Q: The target is a YdeI/OmpD-associated family protein from Reinekea, possibly a single domain of it.

Target sequence: MKKKITTIEEYFTIGCGRCEKGSTPDCKVHTWAQELAMLRQIALSAGLVEELKWSQPCYTYQGTNIVIVSAFKQHAIMTFFKGSLLKDPENILHKPGPNSESGRVAKFTSVDDIKKYKNVLAGYIQEGIELVRAGKKVEKNTEKYVMPEELLVALESDPEFFEAFEQLTPGRQRSYFLHVSSAKQSKTRSTRALKIKPKVISGLGFNEYQKG

Starting antibody Fv: VH: DVQLQESGPSLVKPSQTLSLTCSVTGDSVTSNVYSWIRKFPGNRLEYMGYVAYDGGTYYNPSLKSRISITRDTSKNQYYLDLNSVTTEDTATYYCANFGLSYWGQGTLVTVSA VL: DIVLTQSPATLSVTPGNSVSLSCRASQSLVDMLHWYQQKSHESPRLLIKYATKLESGIPSRFSGSGSGTDFTLSINSVETEDFGMYFCQQALNQLLTFGGGTKLEIK

Folding the sequences together gives this model.
Amino acid sequence: MKKKITTIEEYFTIGCGRCEKGSTPDCKVHTWAQELAMLRQIALSAGLVEELKWSQPCYTYQGTNIVIVSAFKQHAIMTFFKGSLLKDPENILHKPGPNSESGRVAKFTSVDDIKKYKNVLAGYIQEGIELVRAGKKVEKNTEKYVMPEELLVALESDPEFFEAFEQLTPGRQRSYFLHVSSAKQSKTRSTRALKIKPKVISGLGFNEYQKG
Amino acid sequence: DVQLQESGPSLVKPSQTLSLTCSVTGDSVTSNVYSWIRKFPGNRLEYMGYVAYDGGTYYNPSLKSRISITRDTSKNQYYLDLNSVTTEDTATYYCANFGLSYWGQGTLVTVSA
Amino acid sequence: DIVLTQSPATLSVTPGNSVSLSCRASQSLVDMLHWYQQKSHESPRLLIKYATKLESGIPSRFSGSGSGTDFTLSINSVETEDFGMYFCQQALNQLLTFGGGTKLEIK
Repeated sequence: MKKKITTIEEYFTIGCGRCEKGSTPDCKVHTWAQELAMLRQIALSAGLVEELKWSQPCYTYQGTNIVIVSAFKQHAIMTFFKGSLLKDPENILHKPGPNSESGRVAKFTSVDDIKKYKNVLAGYIQEGIELVRAGKKVEKNTEKYVMPEELLVALESDPEFFEAFEQLTPGRQRSYFLHVSSAKQSKTRSTRALKIKPKVISGLGFNEYQKG
Repeated sequence: DVQLQESGPSLVKPSQTLSLTCSVTGDSVTSNVYSWIRKFPGNRLEYMGYVAYDGGTYYNPSLKSRISITRDTSKNQYYLDLNSVTTEDTATYYCANFGLSYWGQGTLVTVSA
Repeated sequence: DIVLTQSPATLSVTPGNSVSLSCRASQSLVDMLHWYQQKSHESPRLLIKYATKLESGIPSRFSGSGSGTDFTLSINSVETEDFGMYFCQQALNQLLTFGGGTKLEIK
């Protein structure tokens, strides 16, 4: 059981505490420490409120999630929760997976790349803020197939889990969307998102069981 | 409302183990990452290490063969043990949270024969 | 290790004048630098986090600036209570390191 961090300072200095290498020199937060600090600076300079959600630094406007900053093995990333609604004229936003409908990620491997796109990222954040002011939400599929934010965060934090989830059929993926999203509280949705990993790794939908 | 208080001997002989206690009030020792820092004569500050929520530790590489940081959750305390001390370990020792936003009052430990 | 070099080592000032203290890092910290004050027989007191963010309860005459490798703590109109040691500290990685300090003393 991995220990959760409790402060933003811990995330950026110690590590996320969510992976096997958390709180060690080999944590991926340390690999991308300068990049993460710069992405954080961009989010704060845009006027977002910094909150620790899902043991990760999340940046909000009027209580609505706008971006999260995180590290993968290969990149530092900024994830835009309303990414599908952003125009992205610079074409730097990517789906975190082929079946992701709302979230989009910008990936970076150097401070110089983040500097190059600093104003672009700030503009995308401002666009996200304006979407909140206008009351715009990611349009849900009439069949409730929108990936819950808590599931997106769980998948982004765990490449093995994410790859396995992407290998599932759309119907199997939907079963997990429904299971996670049916919880009223974000804490419960986060718990559900983490608990489904073994079943997802086995290639099963939520209502299926392991072949013995 | 979190308060930290160092306690322990003020004098330790060379080659012995320096052992200090930090008593935490107003919070659980398992609710934060807690640190030890020392200040040498001449005002040089050195971060010594921390103990985290699950009891995991990090130690300054310059001390890692001699240092141990532990805790007792039932007493709400955490501890510093520094083995094989020399006169160069004479310093004021502080406990603090990881963010170093609140500190104990510090305790001077002199290492002298 | 990330080395922080503070200058000057000692700064003598008449109360009412303004001063700037320098901290230079051996590698880019972005904004992951904090400033502390320590008066005689007291524990360090956090003044500024992340290069520029003034801590609650710290007088507005204190301010921080800089990013990357060069950082400055400024005190506008020094008061007699401001004399003491000032330290910068980096938080980019978990081996936290401090500068050698600047002593601010009465001229």

A: All structures and binding effects described here are computed predictions rather than measurements.

Q: Numbering sequentially along each chain, what happens with three light mutations, Y to A at position 50, L to P at 92 and L to I at 96?

A: Computed binding goes down sharply. In the parent sequence, light Y50 rests against target R40, light L92 against target A33 and Q34, and light L96 grazes target T13. The candidate has no reliable pose, so its contacts are unknown and no single mutation can be blamed.

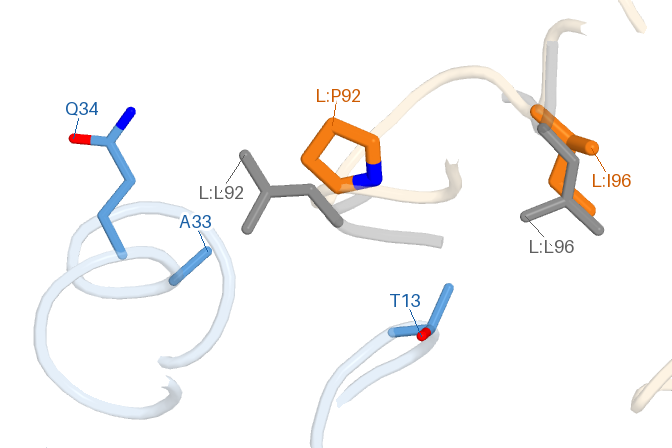
Light L to P at 92 and L to I at 96, overlaid on the parent pose near target T13, A33 and Q34, with old side chains gray, new ones orange and target residues blue. In every panel, a dashed line is a polar contact in that particular model; the text counts only contacts that most of the models share.

Q: What about light V to R at position 30?

A: The calculation strongly disfavors it. This CDR-L1 valine sits against Q34, A37 and M38 on a target helix. Arginine yields no dependable pose, but a long, charged side chain plausibly suits this partly nonpolar patch poorly.

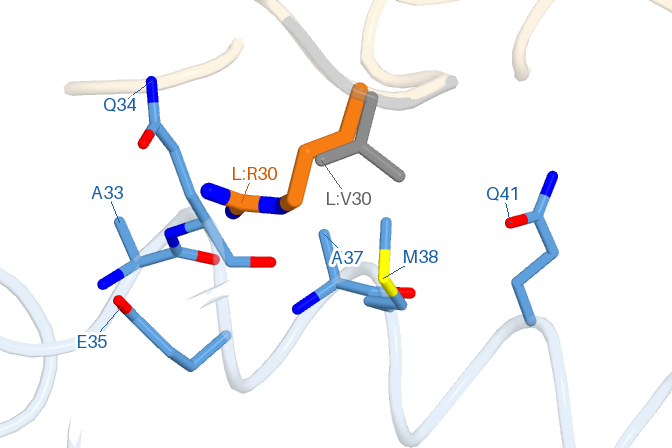
Light V to R at 30, overlaid on the parent pose near target Q34, A37 and M38.

Q: And light L to I at position 92, alone?

A: It is expected to hurt badly. The CDR-L3 leucine lies against target A33 and Q34, and with isoleucine the complex cannot be modelled confidently. Isoleucine is just as hydrophobic but branches nearer the backbone, which suggests that shape matters here.

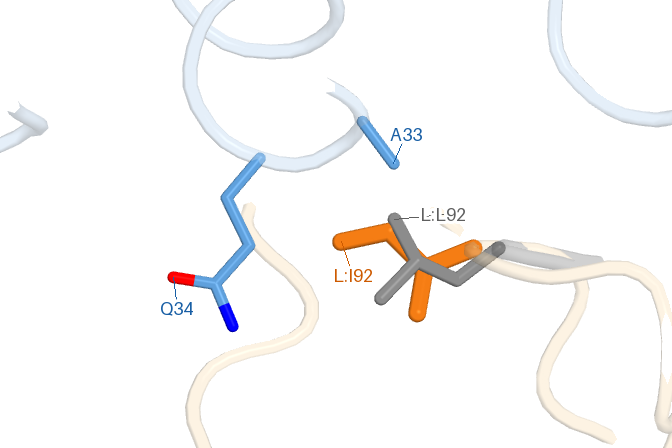
Light L to I at 92, with target A33 and Q34.

Q: How does heavy V to G at position 33 fare?

A: Computed binding goes down. The CDR-H1 valine contacts target E10 and I14, whereas glycine only brushes E10. Target E9 also trades packing with light K49 for heavy F98. Removing the side chain probably leaves the hydrophobic I14 less well covered.

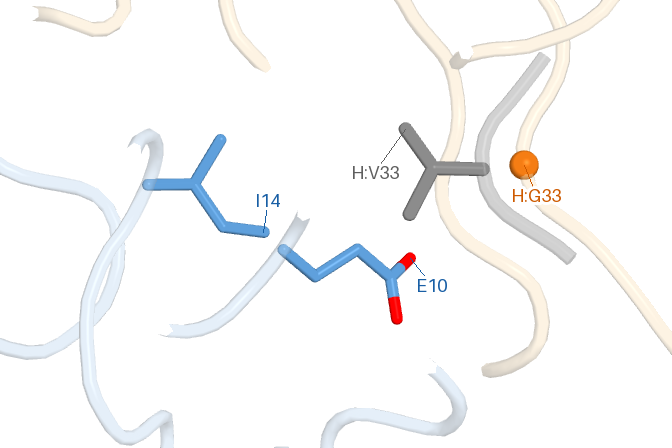
Heavy V to G at 33, with target E10 and I14.

Q: What does heavy F to L at position 98 do?

A: It is expected to help, and this candidate becomes the parent sequence. In CDR-H3, leucine touches the same target residues as phenylalanine: E10, T13 and I14. Elsewhere, light D31 gains a salt bridge with target R40, light M32 reaches target F12, and heavy Y50 meets target T13, though some contacts go, including light A91's backbone hydrogen bond to T13. The smaller side chain may let both chains settle more snugly.

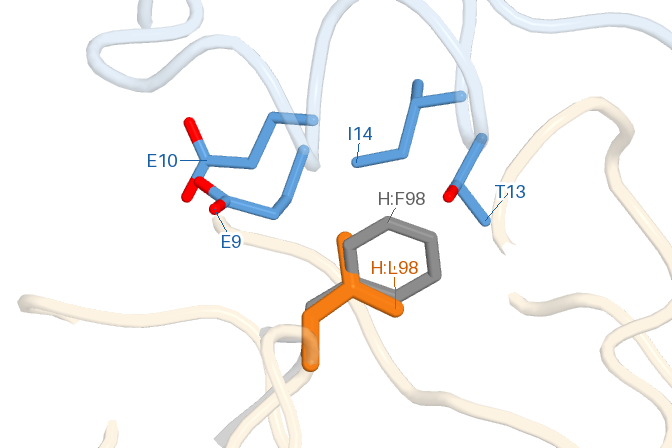
Heavy F to L at 98, with target E9, E10, T13 and I14.

Q: And light L to K at position 96?

A: The calculation favors it, so it joins the parent sequence. Leucine at this CDR-L3 position hardly reaches target T13. Lysine hydrogen-bonds to T13 and forms a salt bridge with target E9, while light K49 loses its own bridge to E9. A long side chain with a charged tip seems well matched to these polar partners.

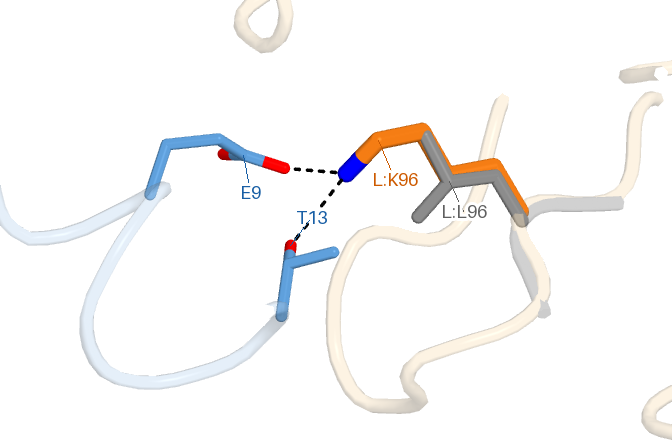
Light L to K at 96, with target E9 and T13.

Q: What if heavy position 98 now goes from L back to F?

A: Computed binding falls steeply. Phenylalanine keeps target E10, T13 and I14 but loses the contact leucine now makes with E9. Light Q94 gains a hydrogen bond to target H30 yet loses one to the T13 backbone, and heavy Y50 and light V30 each shed a contact. The ring appears to disturb the surrounding fit.

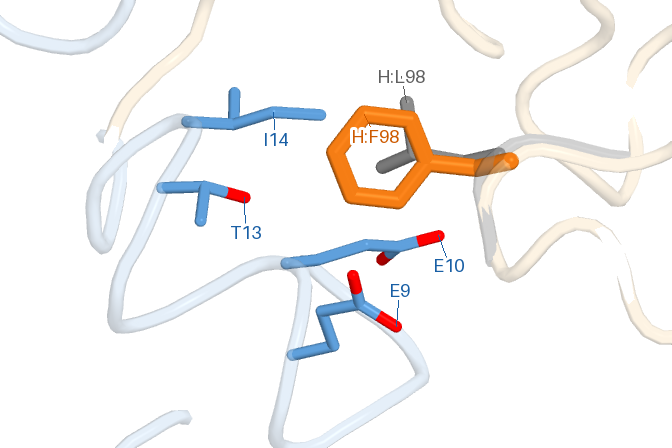
Heavy L to F at 98, with target E9, E10, T13 and I14.

Q: What about heavy S to K at position 31?

A: Computed binding stays about level, and the parent sequence stands. Either CDR-H1 residue only skims target K3. The salt bridge to target E9 passes from light K96 to light K49, suggesting that this particular pairing is not essential.

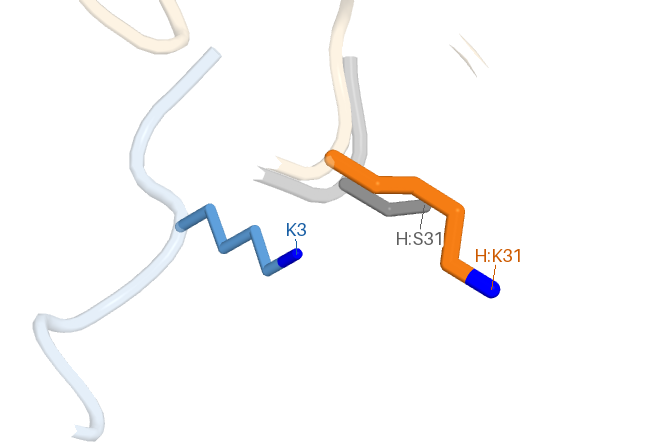
Heavy S to K at 31, with target K3.

Q: How about heavy L to F at position 98, with light Q to W at 94 and K to R at 96?

A: This combination is strongly disfavored by the calculation. Heavy F98 lacks leucine's contacts with target E9 and E10. Light W94 keeps a hydrogen bond to the target T13 backbone but packs against P25 instead of T13 and H30. Light R96 loses both the E9 salt bridge and the T13 hydrogen bond. Since the phenylalanine alone is heavily penalized, the light mutations cannot be judged separately.

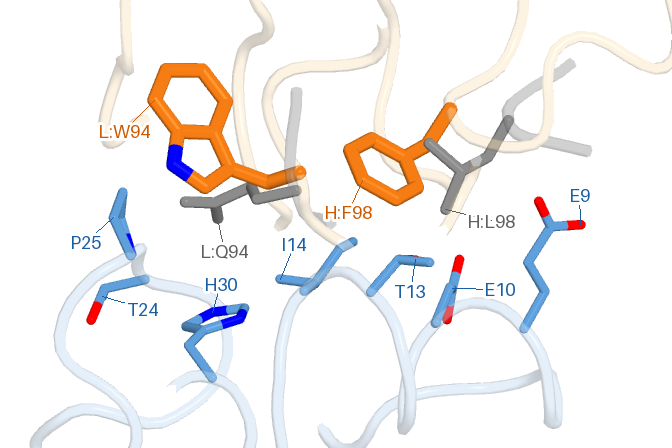
Heavy L to F at 98 and light Q to W at 94, with target E10, T13, I14, P25 and H30.

Q: And light V to F at position 30?

A: It is expected to make little difference and is not kept. Both residues contact target Q34, A37, M38 and Q41, although a few other contacts slip, including light S28's backbone hydrogen bond to Q34. Given the arginine result, this site seems to tolerate nonpolar bulk better than positive charge.

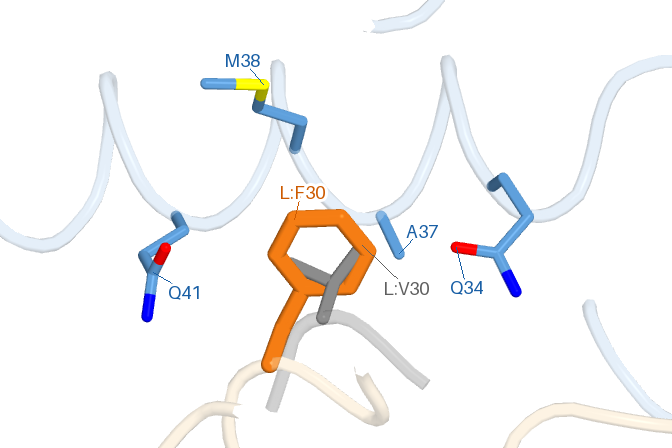
Light V to F at 30, with target Q34, A37, M38 and Q41.

Q: What comes of heavy A to D at position 52 and Y to K at 53, with light S to E at 28?

A: Computed binding goes up, and all three enter the parent sequence. In CDR-H2, heavy Y53 packs against target K3 and E10. Lysine keeps K3, forms a salt bridge with E10, and hydrogen-bonds to T6 and the K4 backbone. Light E28 retains serine's backbone hydrogen bond to target Q34 and adds a salt bridge with target K115. Heavy D52, like the alanine, makes only glancing contact. Complementary charges are a plausible explanation, but no mutation can be credited individually.

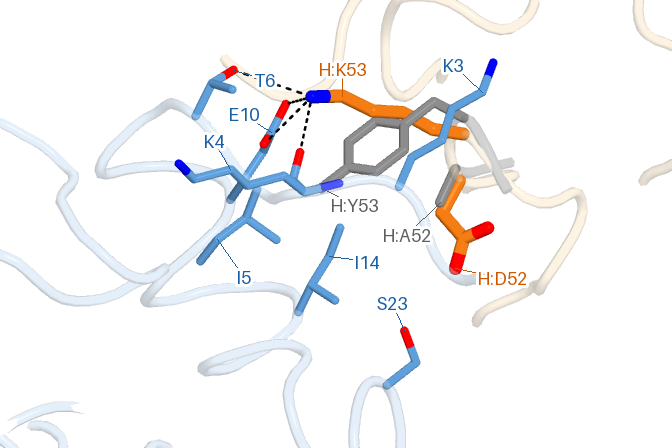
Heavy Y to K at 53 and A to D at 52, with target K3, K4, T6, E10, I14 and S23.

Q: What does heavy Y to W at position 50 do?

A: The calculation is essentially indifferent, so tyrosine stays. Both rings lie against target T13 and I14. Tryptophan gives up the hydrogen bond to target S23, while heavy L98 picks up I14. Aromatic packing may count for more here than the hydroxyl.

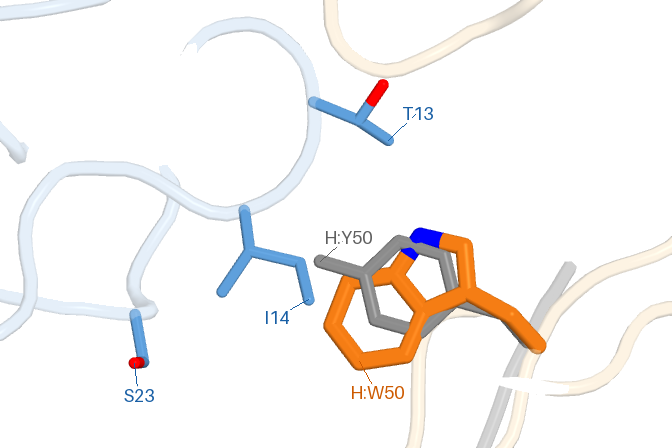
Heavy Y to W at 50, with target T13, I14 and S23.

Q: And heavy Y to N at position 50 and G to Y at 99, with light Q to H at 27?

A: Together they are expected to hurt considerably. Heavy N50 keeps none of tyrosine's contacts with target T13, I14 and S23. Heavy Y99 packs against target E9, which glycine only grazes, and light position 27 remains marginal to target Q34. Heavy T30 loses its hydrogen bonds to target K3, though heavy D52 gains a salt bridge there. Losing the ring at heavy 50 is a likely cause, but it is not isolated.

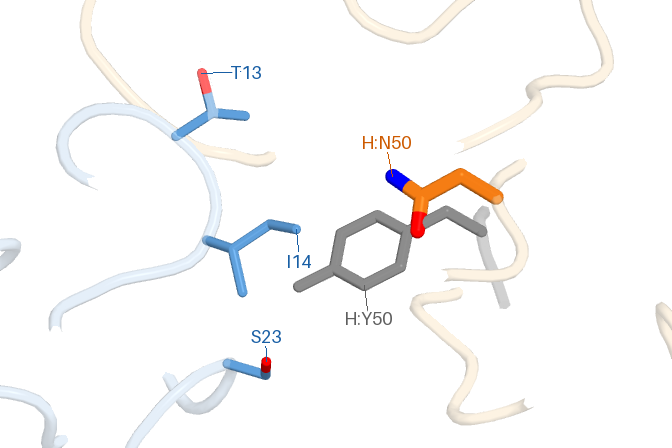
Heavy Y to N at 50, with target T13, I14 and S23.

Q: What about heavy Y to F at position 58, with light V to F at 30 and D to N at 31?

A: Computed binding drops a long way. Neither residue at heavy 58 contacts the target consistently. Light F30 adds target Q34 and V111 to valine's contacts, while light E28 loses its hold on Q34. Light N31 gives up the salt bridge with target R40 and rests against Q41 instead. Phenylalanine at light 30 is neutral in an earlier parent sequence, so the missing charge is a reasonable suspect, though unproven.

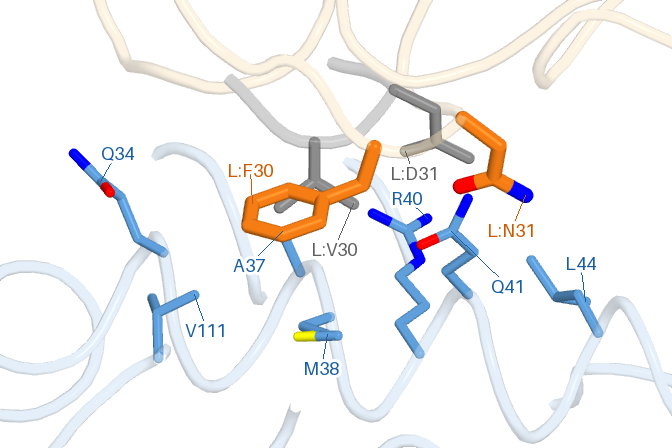
Light V to F at 30 and D to N at 31, with target Q34, A37, M38, R40, Q41 and V111.

Q: How does heavy D to T at position 54 fare?

A: No real change in binding is expected, and aspartate remains. Threonine still lies against target K2 and K3 but lacks the hydrogen bond to the K3 backbone. Despite those lysines, a negative charge seems dispensable here.

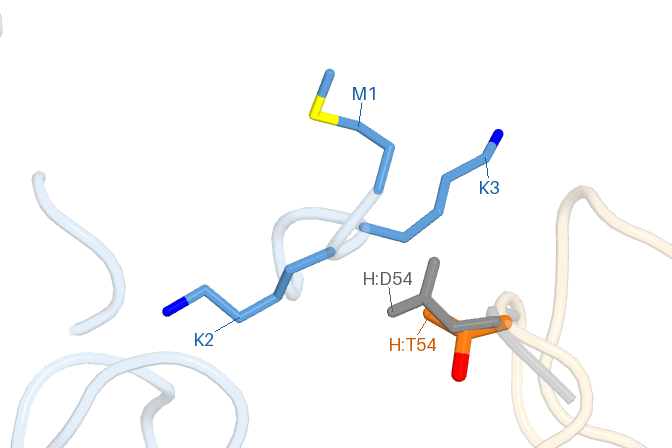
Heavy D to T at 54, with target M1, K2 and K3.

Q: And heavy Y to H at position 58?

A: Computed binding hardly moves, leaving the parent sequence unchanged. Tyrosine has no stable target contact, and histidine only brushes target S23. Heavy Y50 loses its hydrogen bond to S23 and heavy L98 gains target I14. Position 58 appears peripheral.

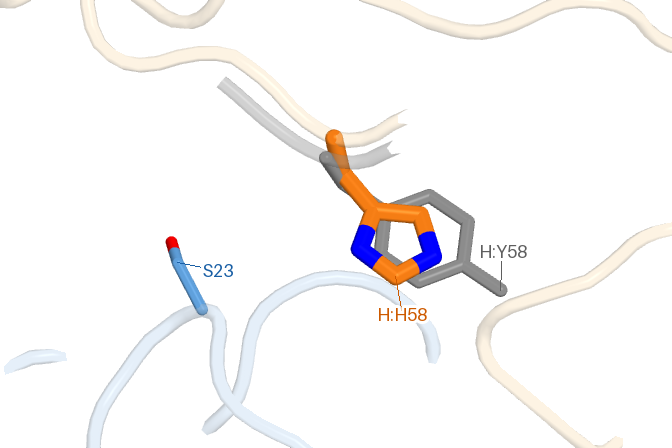
Heavy Y to H at 58, with target S23.

Q: Which design comes out best overall?

A: The one carrying heavy A to D at 52, Y to K at 53 and F to L at 98, with light S to E at 28 and L to K at 96. It is predicted to bind far better than the start, with a confidently modelled interface.

Final sequence: VH: DVQLQESGPSLVKPSQTLSLTCSVTGDSVTSNVYSWIRKFPGNRLEYMGYVDKDGGTYYNPSLKSRISITRDTSKNQYYLDLNSVTTEDTATYYCANLGLSYWGQGTLVTVSA VL: DIVLTQSPATLSVTPGNSVSLSCRASQELVDMLHWYQQKSHESPRLLIKYATKLESGIPSRFSGSGSGTDFTLSINSVETEDFGMYFCQQALNQLKTFGGGTKLEIK

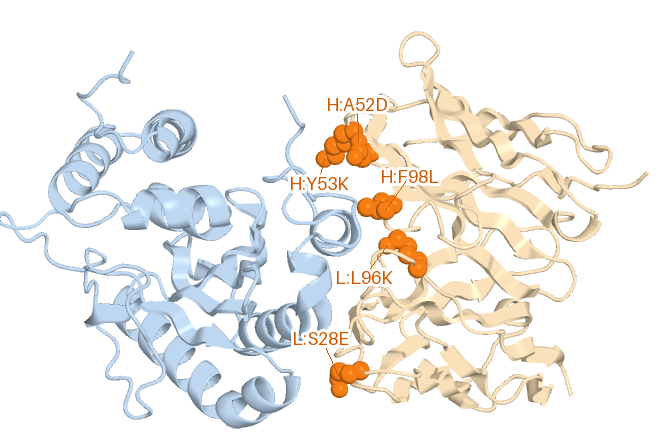
The final complex, with the target pale blue, the antibody pale orange and side chains that differ from the start as orange spheres.

Q: What does this target want from a binder?

A: The predictions favor well-fitted nonpolar packing surrounded by complementary charges. Against target E10, T13 and I14, they favor valine at heavy 33, leucine at heavy 98 and an aromatic ring at heavy 50. The target helix carrying A33, Q34, A37 and M38 suits leucine at light 92 and valine or phenylalanine at light 30.

Among polar positions, lysine is favored at light 96, where the final model keeps the hydrogen bond to target T13 but not the salt bridge to E9. The best design also pairs heavy K53 with target E10, light E28 with target K115 and light D31 with target R40, though none of these is tested alone. Heavy 31, 54 and 58 tolerate the single mutations tried.

The calculation argues against glycine at heavy 33, phenylalanine at heavy 98, arginine at light 30 and isoleucine at light 92. Less certainly, it warns against removing the ring at heavy 50 or the negative charge at light 31.